Tuning a minibinder against a PaaI family thioesterase

The starting design is a 78-residue minibinder whose three helices are modelled against a patch of strands and loops on a PaaI family thioesterase from Alcaligenaceae. Every pose and binding call here comes from structure prediction, and none has been measured.

Target sequence, possibly one domain of the protein: MTSDIPAGFEVWNPTSLFMQHLMQVGQIYRNETGSAFGLRIDKGHGNVHSVAHGGLLATLVDSVFGNYLAQECQTAVVTVNLSLDYMNATKMGDWIEAHVTIDKRGRRLIYASCTVHNSEKTLVKASGVFAVQG

Starting binder: SEKMSVDEAIDLLEEVMEIYEKSEDEDEDEYDRETMRQILRQRLRRLKRLRENGDENSAEFQQLIYILQVLKRVLSRN

The two are predicted to dock like this:
């Protein structure tokens, strides 16, 4: 079952305590560049309606932002604003991917976008502003 | 102490807005700057509602103060 992870994603073993705790909810996979996180949705991720909990999706989005931007800036970033639009529901068994794009990289502020999708639809469109700690 | 009143947080936010308007990153265009202005204005409206309704101890309020302190430091750096 875990063997059907799409090409380009690999098991990732983060060193941060928060990410290690998040991994207890479900294994997060990462593409080679760290610009995308992947996750297989199961019952443990669902709310009372058997769709992935919105809080989980928001956490995935913020985590891929923080991981990728800190890597690219070689310093920590602080989330100033995170805006999410929930477009479509997940299904149990979905493989979902959260992909980050840096829209503008300033010396003090970064503007970035994230899209979460399954094989069929966009699930979340997100945007954020991040302060570069320096 | 780390505790700040809503009035003090409003003063801090207005200060951050002024610092932001006086400074620029070379890669920001007018769309980016309007985005940041809207973010700060939304936070100001939220603080004014908190002042009217009186919840200065929420975790959300404390997180906002932290972010404003970070912004003040980061935006003042150049």
């Amino acid at each position: 079952m875990t063997s059907d992870i799409p090409a380009g994603f690999e098991v990732w073993n983060p060193t941060s305590l928060f990410m290690q705790h998040l991994m207890q909810v479900g294994q997060i996979y990462r593409n080679e560049t760290g610009s995308a996180f992947g996750l297989r949705i199961d019952k443990g991720h669902g709310n009372v309606h058997s769709v992935a909990h919105g809080g989980l999706l928001a956490t995935l989005v913020d985590s891929v932002f923080g991981n990728y931007l800190a890597q690219e800036c070689q310093t920590a970033v602080v989330t100033v604003n995170l805006s999410l639009d929930y477009m479509n529901a997940t299904k149990m068994g979905d493989w979902i991917e959260a992909h980050v794009t840096i829209d503008k990289r300033g010396r003090r502020l970064i503007y970035a976008s994230c899209t979460v999708h399954n094989s069929e639809k966009t699930l979340v469109k997100a945007s954020g502003v991040f302060a570069v700690q320096g | 102490s780390e505790k700040m009143s809503v009035d003090e947080a409003i003063d801090l936010l207005e200060e951050v807005m002024e610092i932001y308007e006086k400074s620029e990153d070379e890669d920001e265009d007018e769309y980016d700057r309007e985005t940041m202005r809207q973010i700060l204005r939304q936070r100001l409206r939220r603080l004014k509602r908190l002042r009217e309704n009186g919840d200065e101890n929420s975790a959300e309020f404390q997180q906002l103060i932290y972010i404003l302190q970070v912004l003040k430091r980061v935006l003042s750096r150049n």

The binder's second and third helices lay M36, I39, I67, V70, L71, V74 and L75 across a largely nonpolar surface that includes the target's V78, V80, L109, V129 and A131. Beside it, the binder's acidic D25, D29 and D32 pair with the target's basic K104, R107 and R108. Each mutant is built on the current lead and compared with it, beginning with this design.

The first mutant, S23E with R77F, ranks lower. Binder S23 hydrogen-bonds to target R108, whereas the longer glutamate only grazes it. Binder R77 hydrogen-bonds to the backbone of target R107 and V132, but phenylalanine has no side-chain donor and keeps only a backbone link to R107. Binder D25 also loses its salt bridges to target R107 and R108, which may contribute. The starting design stays.

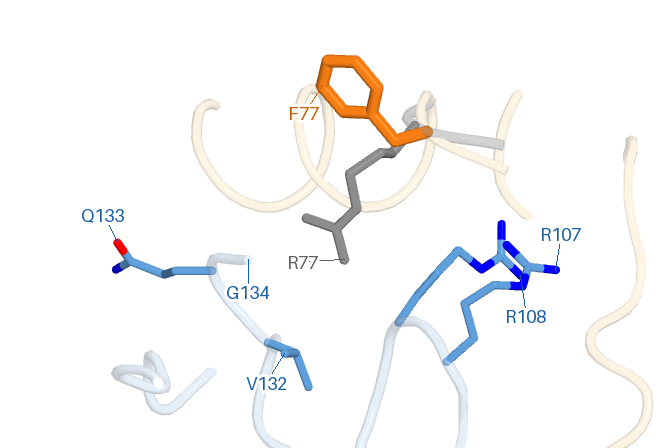
R77F near target R107, R108 and V132, with the old side chain in gray, the new one in orange and the target's residues in blue. The close-ups each come from a single predicted structure, whose polar contacts are dashed; only those that persist from model to model count as bonds in the text.

With T35R and L75F, predicted affinity is higher. In the binder's second helix, T35 hardly reaches target Y111, while the long arginine lies against both Y111 and V129. In the third helix, L75 rests on target L109, and the phenylalanine ring covers R108 too, though the backbone hydrogen bond to R108 goes. Both larger side chains plausibly bury more surface, but their shares cannot be separated. Both mutations carry forward in the current lead.

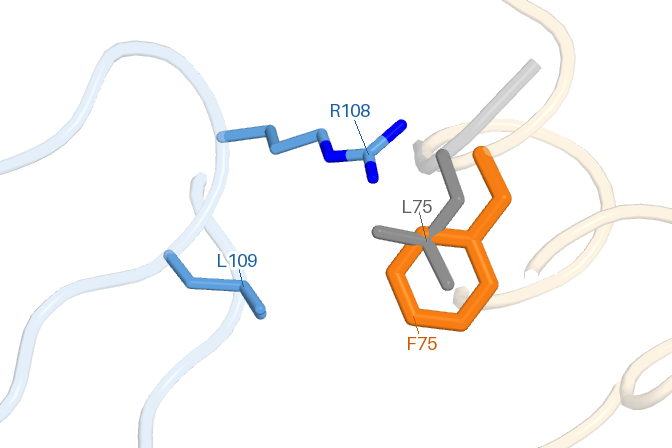
L75F beside target R108 and L109.

D29S plus I39V lowers predicted affinity. Serine cannot replace the salt bridge between the binder's loop residue D29 and target K104. Binder I39 sits against target N81 and V129, and valine, one carbon smaller, keeps only N81. Either the lost charge pair or the thinner packing could be responsible, and neither mutation is kept.

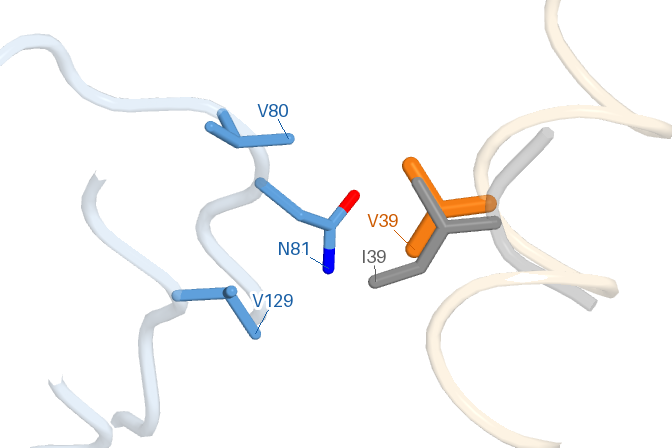
I39V with target V80, N81 and V129.

The mutant carrying D32Q and V74T ranks lower. Glutamine at binder position 32 still lies against target K104 and Y111, but being neutral it gives up the salt bridge to K104, and binder D29 loses its own as well. Threonine at binder position 74 touches target R108 just as valine does. The lysine's loss of acidic partners looks the likelier cause.

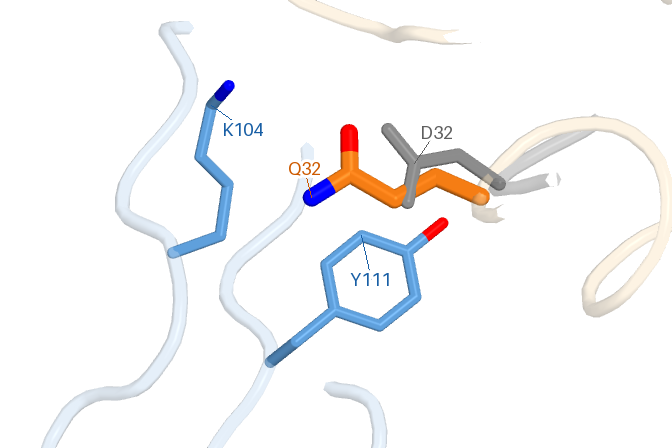
D32Q next to target K104 and Y111.

Next come E28Q and V74I, and predicted affinity is lower. In the current lead, binder E28 forms a salt bridge with target R108, which glutamine trades for a hydrogen bond to target Y111. The larger isoleucine at binder position 74 adds contact with target A131, but the binder's F75 and Y20 come off R108. The added packing apparently does not make up for a looser hold on that arginine.

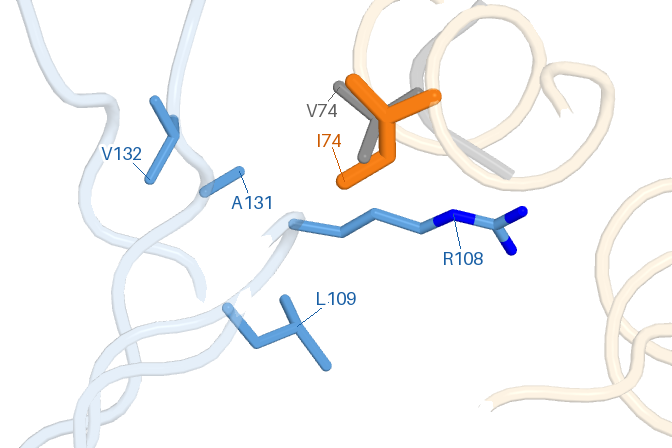
V74I among target R108, L109, A131 and V132.

E28K together with V70E ranks far lower. Lysine reverses the charge at binder position 28, so the salt bridge to target R108 disappears with no stable contact in its place. In the third helix, binder V70 rests on target V78, whereas glutamate hydrogen-bonds to target Q133 instead. Losing a charge pair and a hydrophobic contact at once could account for the large drop.

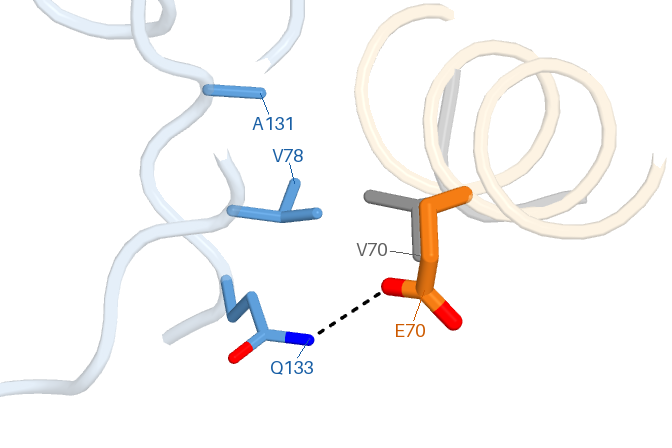
V70E with target V78, A131 and Q133.

Pairing R33I with the reversion F75L gives a lower predicted affinity. Binder R33 sits close to the like-charged target R108, and isoleucine removes that pairing without making a lasting contact. Leucine at binder position 75 keeps target L109 and regains the backbone hydrogen bond to R108, but no longer packs against that arginine. Any relief from repulsion seems to be outweighed, perhaps by the missing ring, so the lead keeps F75.

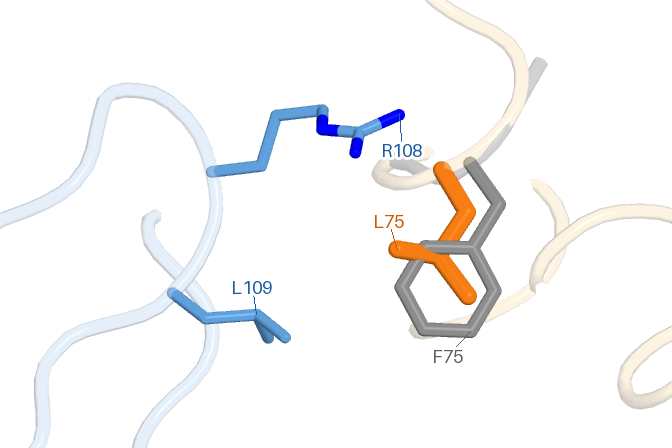
F75L beside target R108 and L109.

Predicted affinity is much lower for E28K with D29N. The lysine again finds no settled partner where binder E28 pairs with target R108, and asparagine only brushes target K104 where binder D29 forms a salt bridge. Binder D27 picks up a salt bridge to K104, to little apparent effect. Making this loop less negative probably suits its basic surroundings poorly.

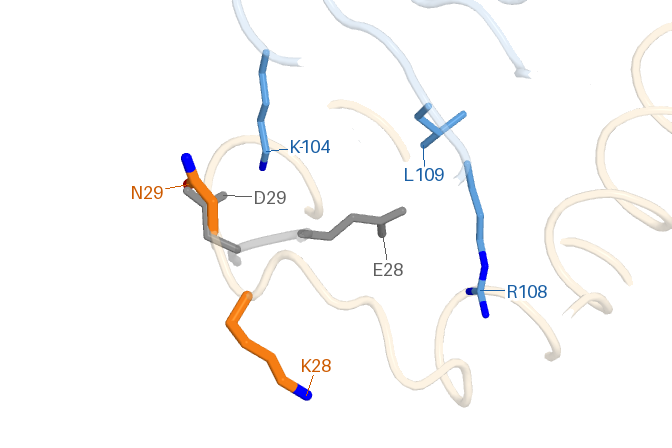
E28K and D29N with target K104, R108 and L109.

The combination of Y20Q and R33Y ranks higher. In the first helix, binder Y20 leans on target R108, while glutamine only skims R108 and L109. Tyrosine at binder position 33 makes no persistent target contact, but it removes the positive charge near R108. Elsewhere, binder Y31 settles against target K104 and Y111, and binder D32 gains a hydrogen bond to Y111. The benefit may therefore be indirect, coming from less repulsion and a better seated second helix. Both mutations join the current lead.

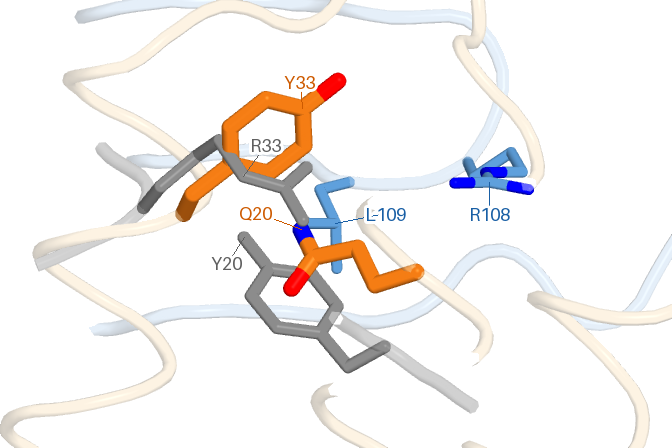
Y20Q and R33Y with target R108 and L109.

D27S with M36S ranks far lower. In the lead, binder D27 nestles against target G106 and hydrogen-bonds to the backbone of R107, while binder M36 rests on target L109. The mutant cannot be placed on the target with confidence, so its contacts are unknown. Serine is presumably too small and polar to stand in for methionine against a leucine, though the loop mutation may matter as much.

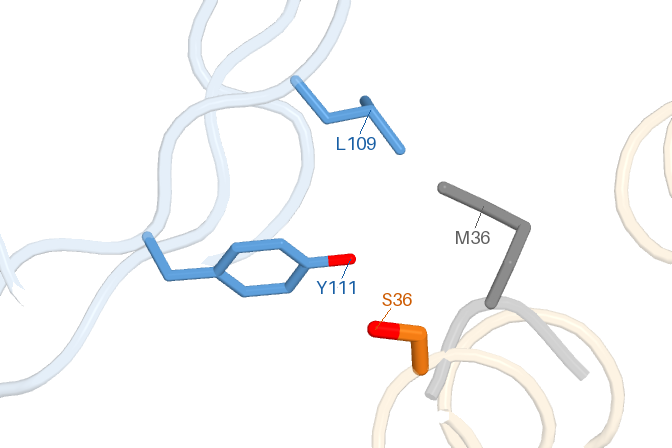
M36S, laid onto the earlier design's pose, with target L109 and Y111.

For E28L with D32T, predicted affinity is far lower. Leucine at binder position 28 holds no regular contact where glutamate pairs with target R108. Threonine at binder position 32 still touches target K104 and Y111 and makes a backbone hydrogen bond with Y111, but the salt bridge to K104 is gone. Binder Y31 also leaves both residues. Contact without complementary charge appears insufficient here.

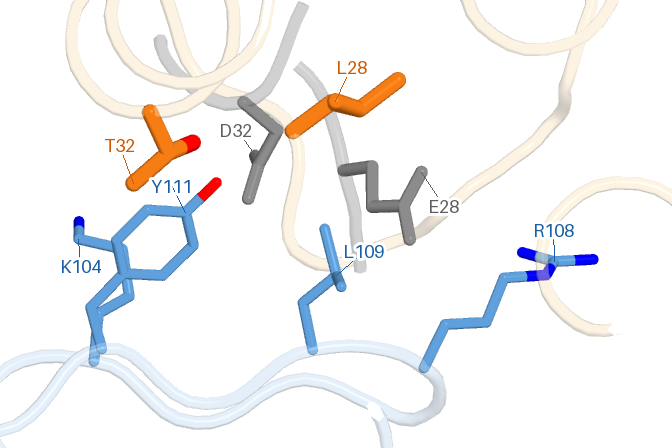
D32T and E28L with target K104, R108, L109 and Y111.

A mutant with S23D and D32L ranks much lower. Aspartate at binder position 23 turns a hydrogen bond with target R108 into a salt bridge. Leucine at binder position 32 spreads across target K104, R105, L109, I110 and Y111, but cannot make the salt bridge to K104 or the hydrogen bond to Y111. The binder's neighbouring loop shifts its contacts too. As with glutamine and threonine at 32, the result suggests that packing is a poor substitute for the carboxylate.

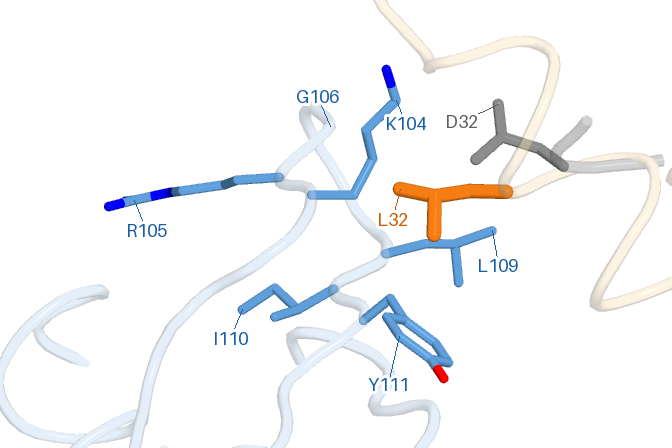
D32L surrounded by target K104, R105, G106, L109, I110 and Y111.

R35L and F75Y together bring a far lower predicted affinity. Leucine at binder position 35 still meets target Y111, as arginine does. Tyrosine at binder position 75 stays on target R108 but loses L109, along with the backbone hydrogen bond that F75 makes to R108 in this lead. The added hydroxyl may fit badly by the nonpolar L109. Binder Y31 and D32 also lose interactions with target Y111, so the cause could lie at either site.

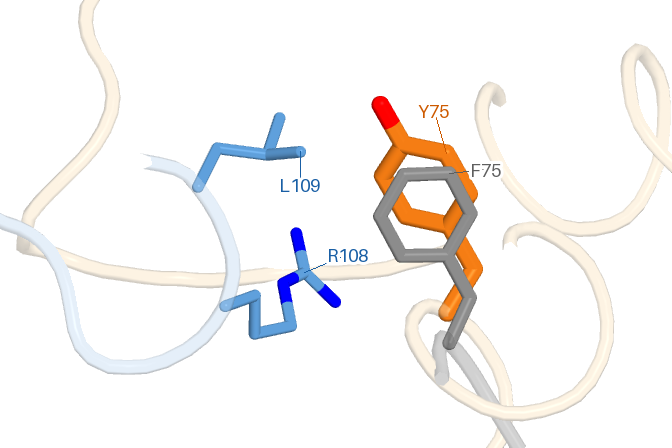
F75Y beside target R108 and L109.

Combining D27I and R43N leaves the design ranked far lower. Isoleucine keeps neither of binder D27's contacts with target G106 and R107. In the second helix, binder R43 hydrogen-bonds to the backbone of target V80, which the shorter asparagine seems unable to reach. The binder's S23, D25 and E28 also lose interactions with target R108, suggesting a disturbance along the whole loop.

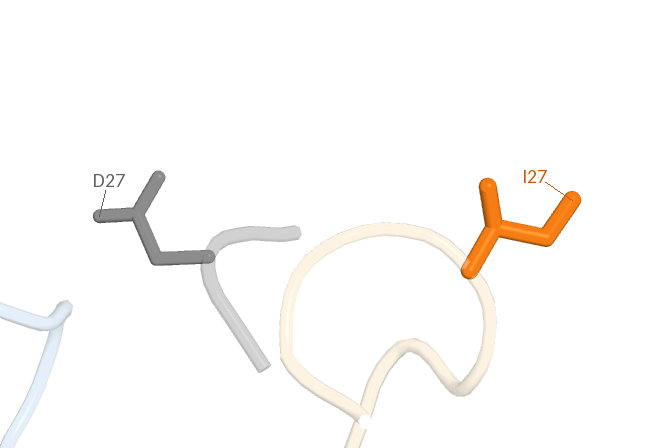
D27I, with the old binder laid onto the new pose and no target residue close enough to be drawn.

With Y66F and F75R, predicted affinity is much lower. Binder Y66 only lightly touches target V78 and Q133 in the lead, whereas binder F75 lies on target R108 and L109. The prediction yields no reliable pose, so any explanation is tentative. Arginine at 75 would put a positive charge beside another arginine and a hydrophobic leucine, making it the more obvious suspect.

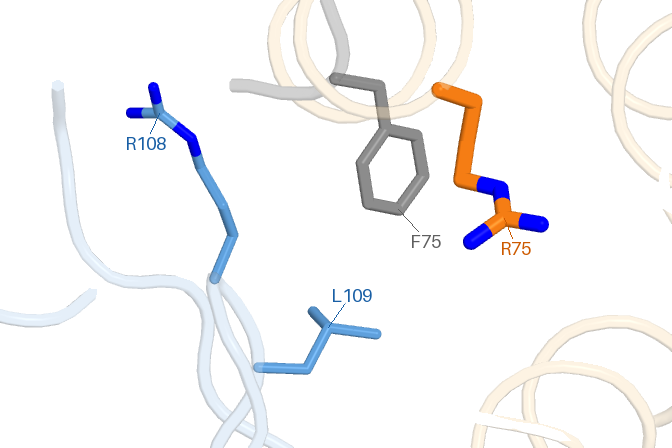
F75R with target R108 and L109.

R43H plus F75L ranks far lower. Histidine at binder position 43 preserves the hydrogen bond to the backbone of target V80. Leucine at binder position 75 keeps the backbone hydrogen bond to target R108 but packs against neither R108 nor L109, and binder Y31 leaves target K104. This again points toward the phenylalanine ring, although a cost from histidine cannot be excluded.

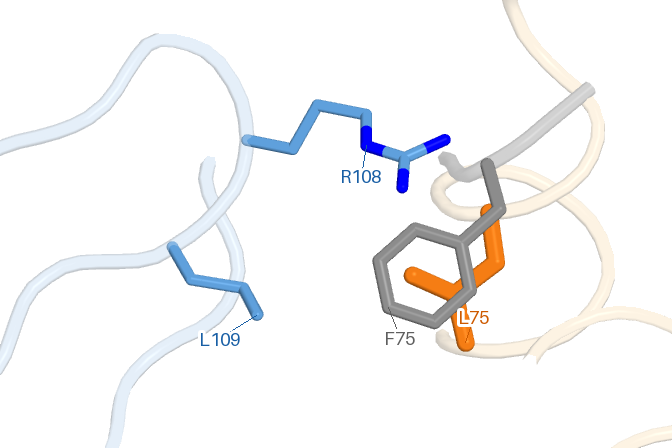
F75L near target R108 and L109.

The best design overall is the lead carrying Y20Q, R33Y, T35R and L75F. It ranks far higher than the starting design, and its interface is predicted with confidence.

Final binder: SEKMSVDEAIDLLEEVMEIQEKSEDEDEDEYDYERMRQILRQRLRRLKRLRENGDENSAEFQQLIYILQVLKRVFSRN

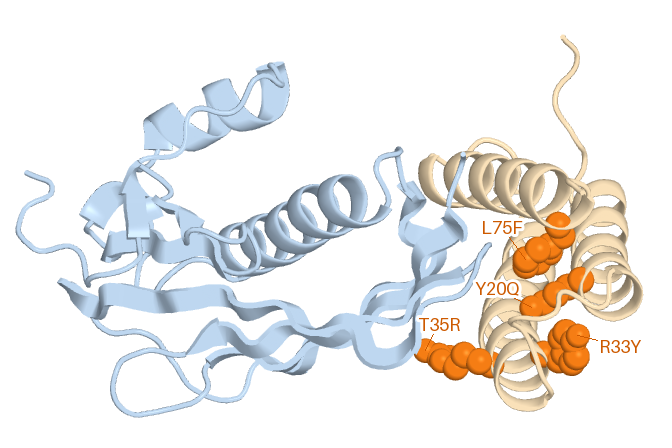
The whole final complex, with the target in pale blue, the binder in pale orange and the side chains that differ from the start as orange spheres.

Because the mutations come in pairs, the lessons for single positions are inferences. The predictions favor a binder that meets the target's basic edge with acidic side chains: binder D25 and E28 for target R108, D25 also for R107, and D29 and D32 for K104, with D27 against the target's G106 and R107. Every mutant that removes the charge at binder position 27, 28, 29 or 32 ranks lower, and a neutral residue at 33 appears preferable to arginine.

Next to those charges, the predictions favor close packing: binder F75 over target R108 and L109, M36 on L109, Y31 and R35 on Y111, I39 on V129, and V70, I67 and L71 on V78 and V80. Binder R43 and R77 add hydrogen bonds to the target's backbone. The changes to avoid, as modelled, are lysine at binder position 28, neutral replacements for D32, smaller or polar side chains at 36, 39 and 70, and leucine, tyrosine or arginine in place of F75.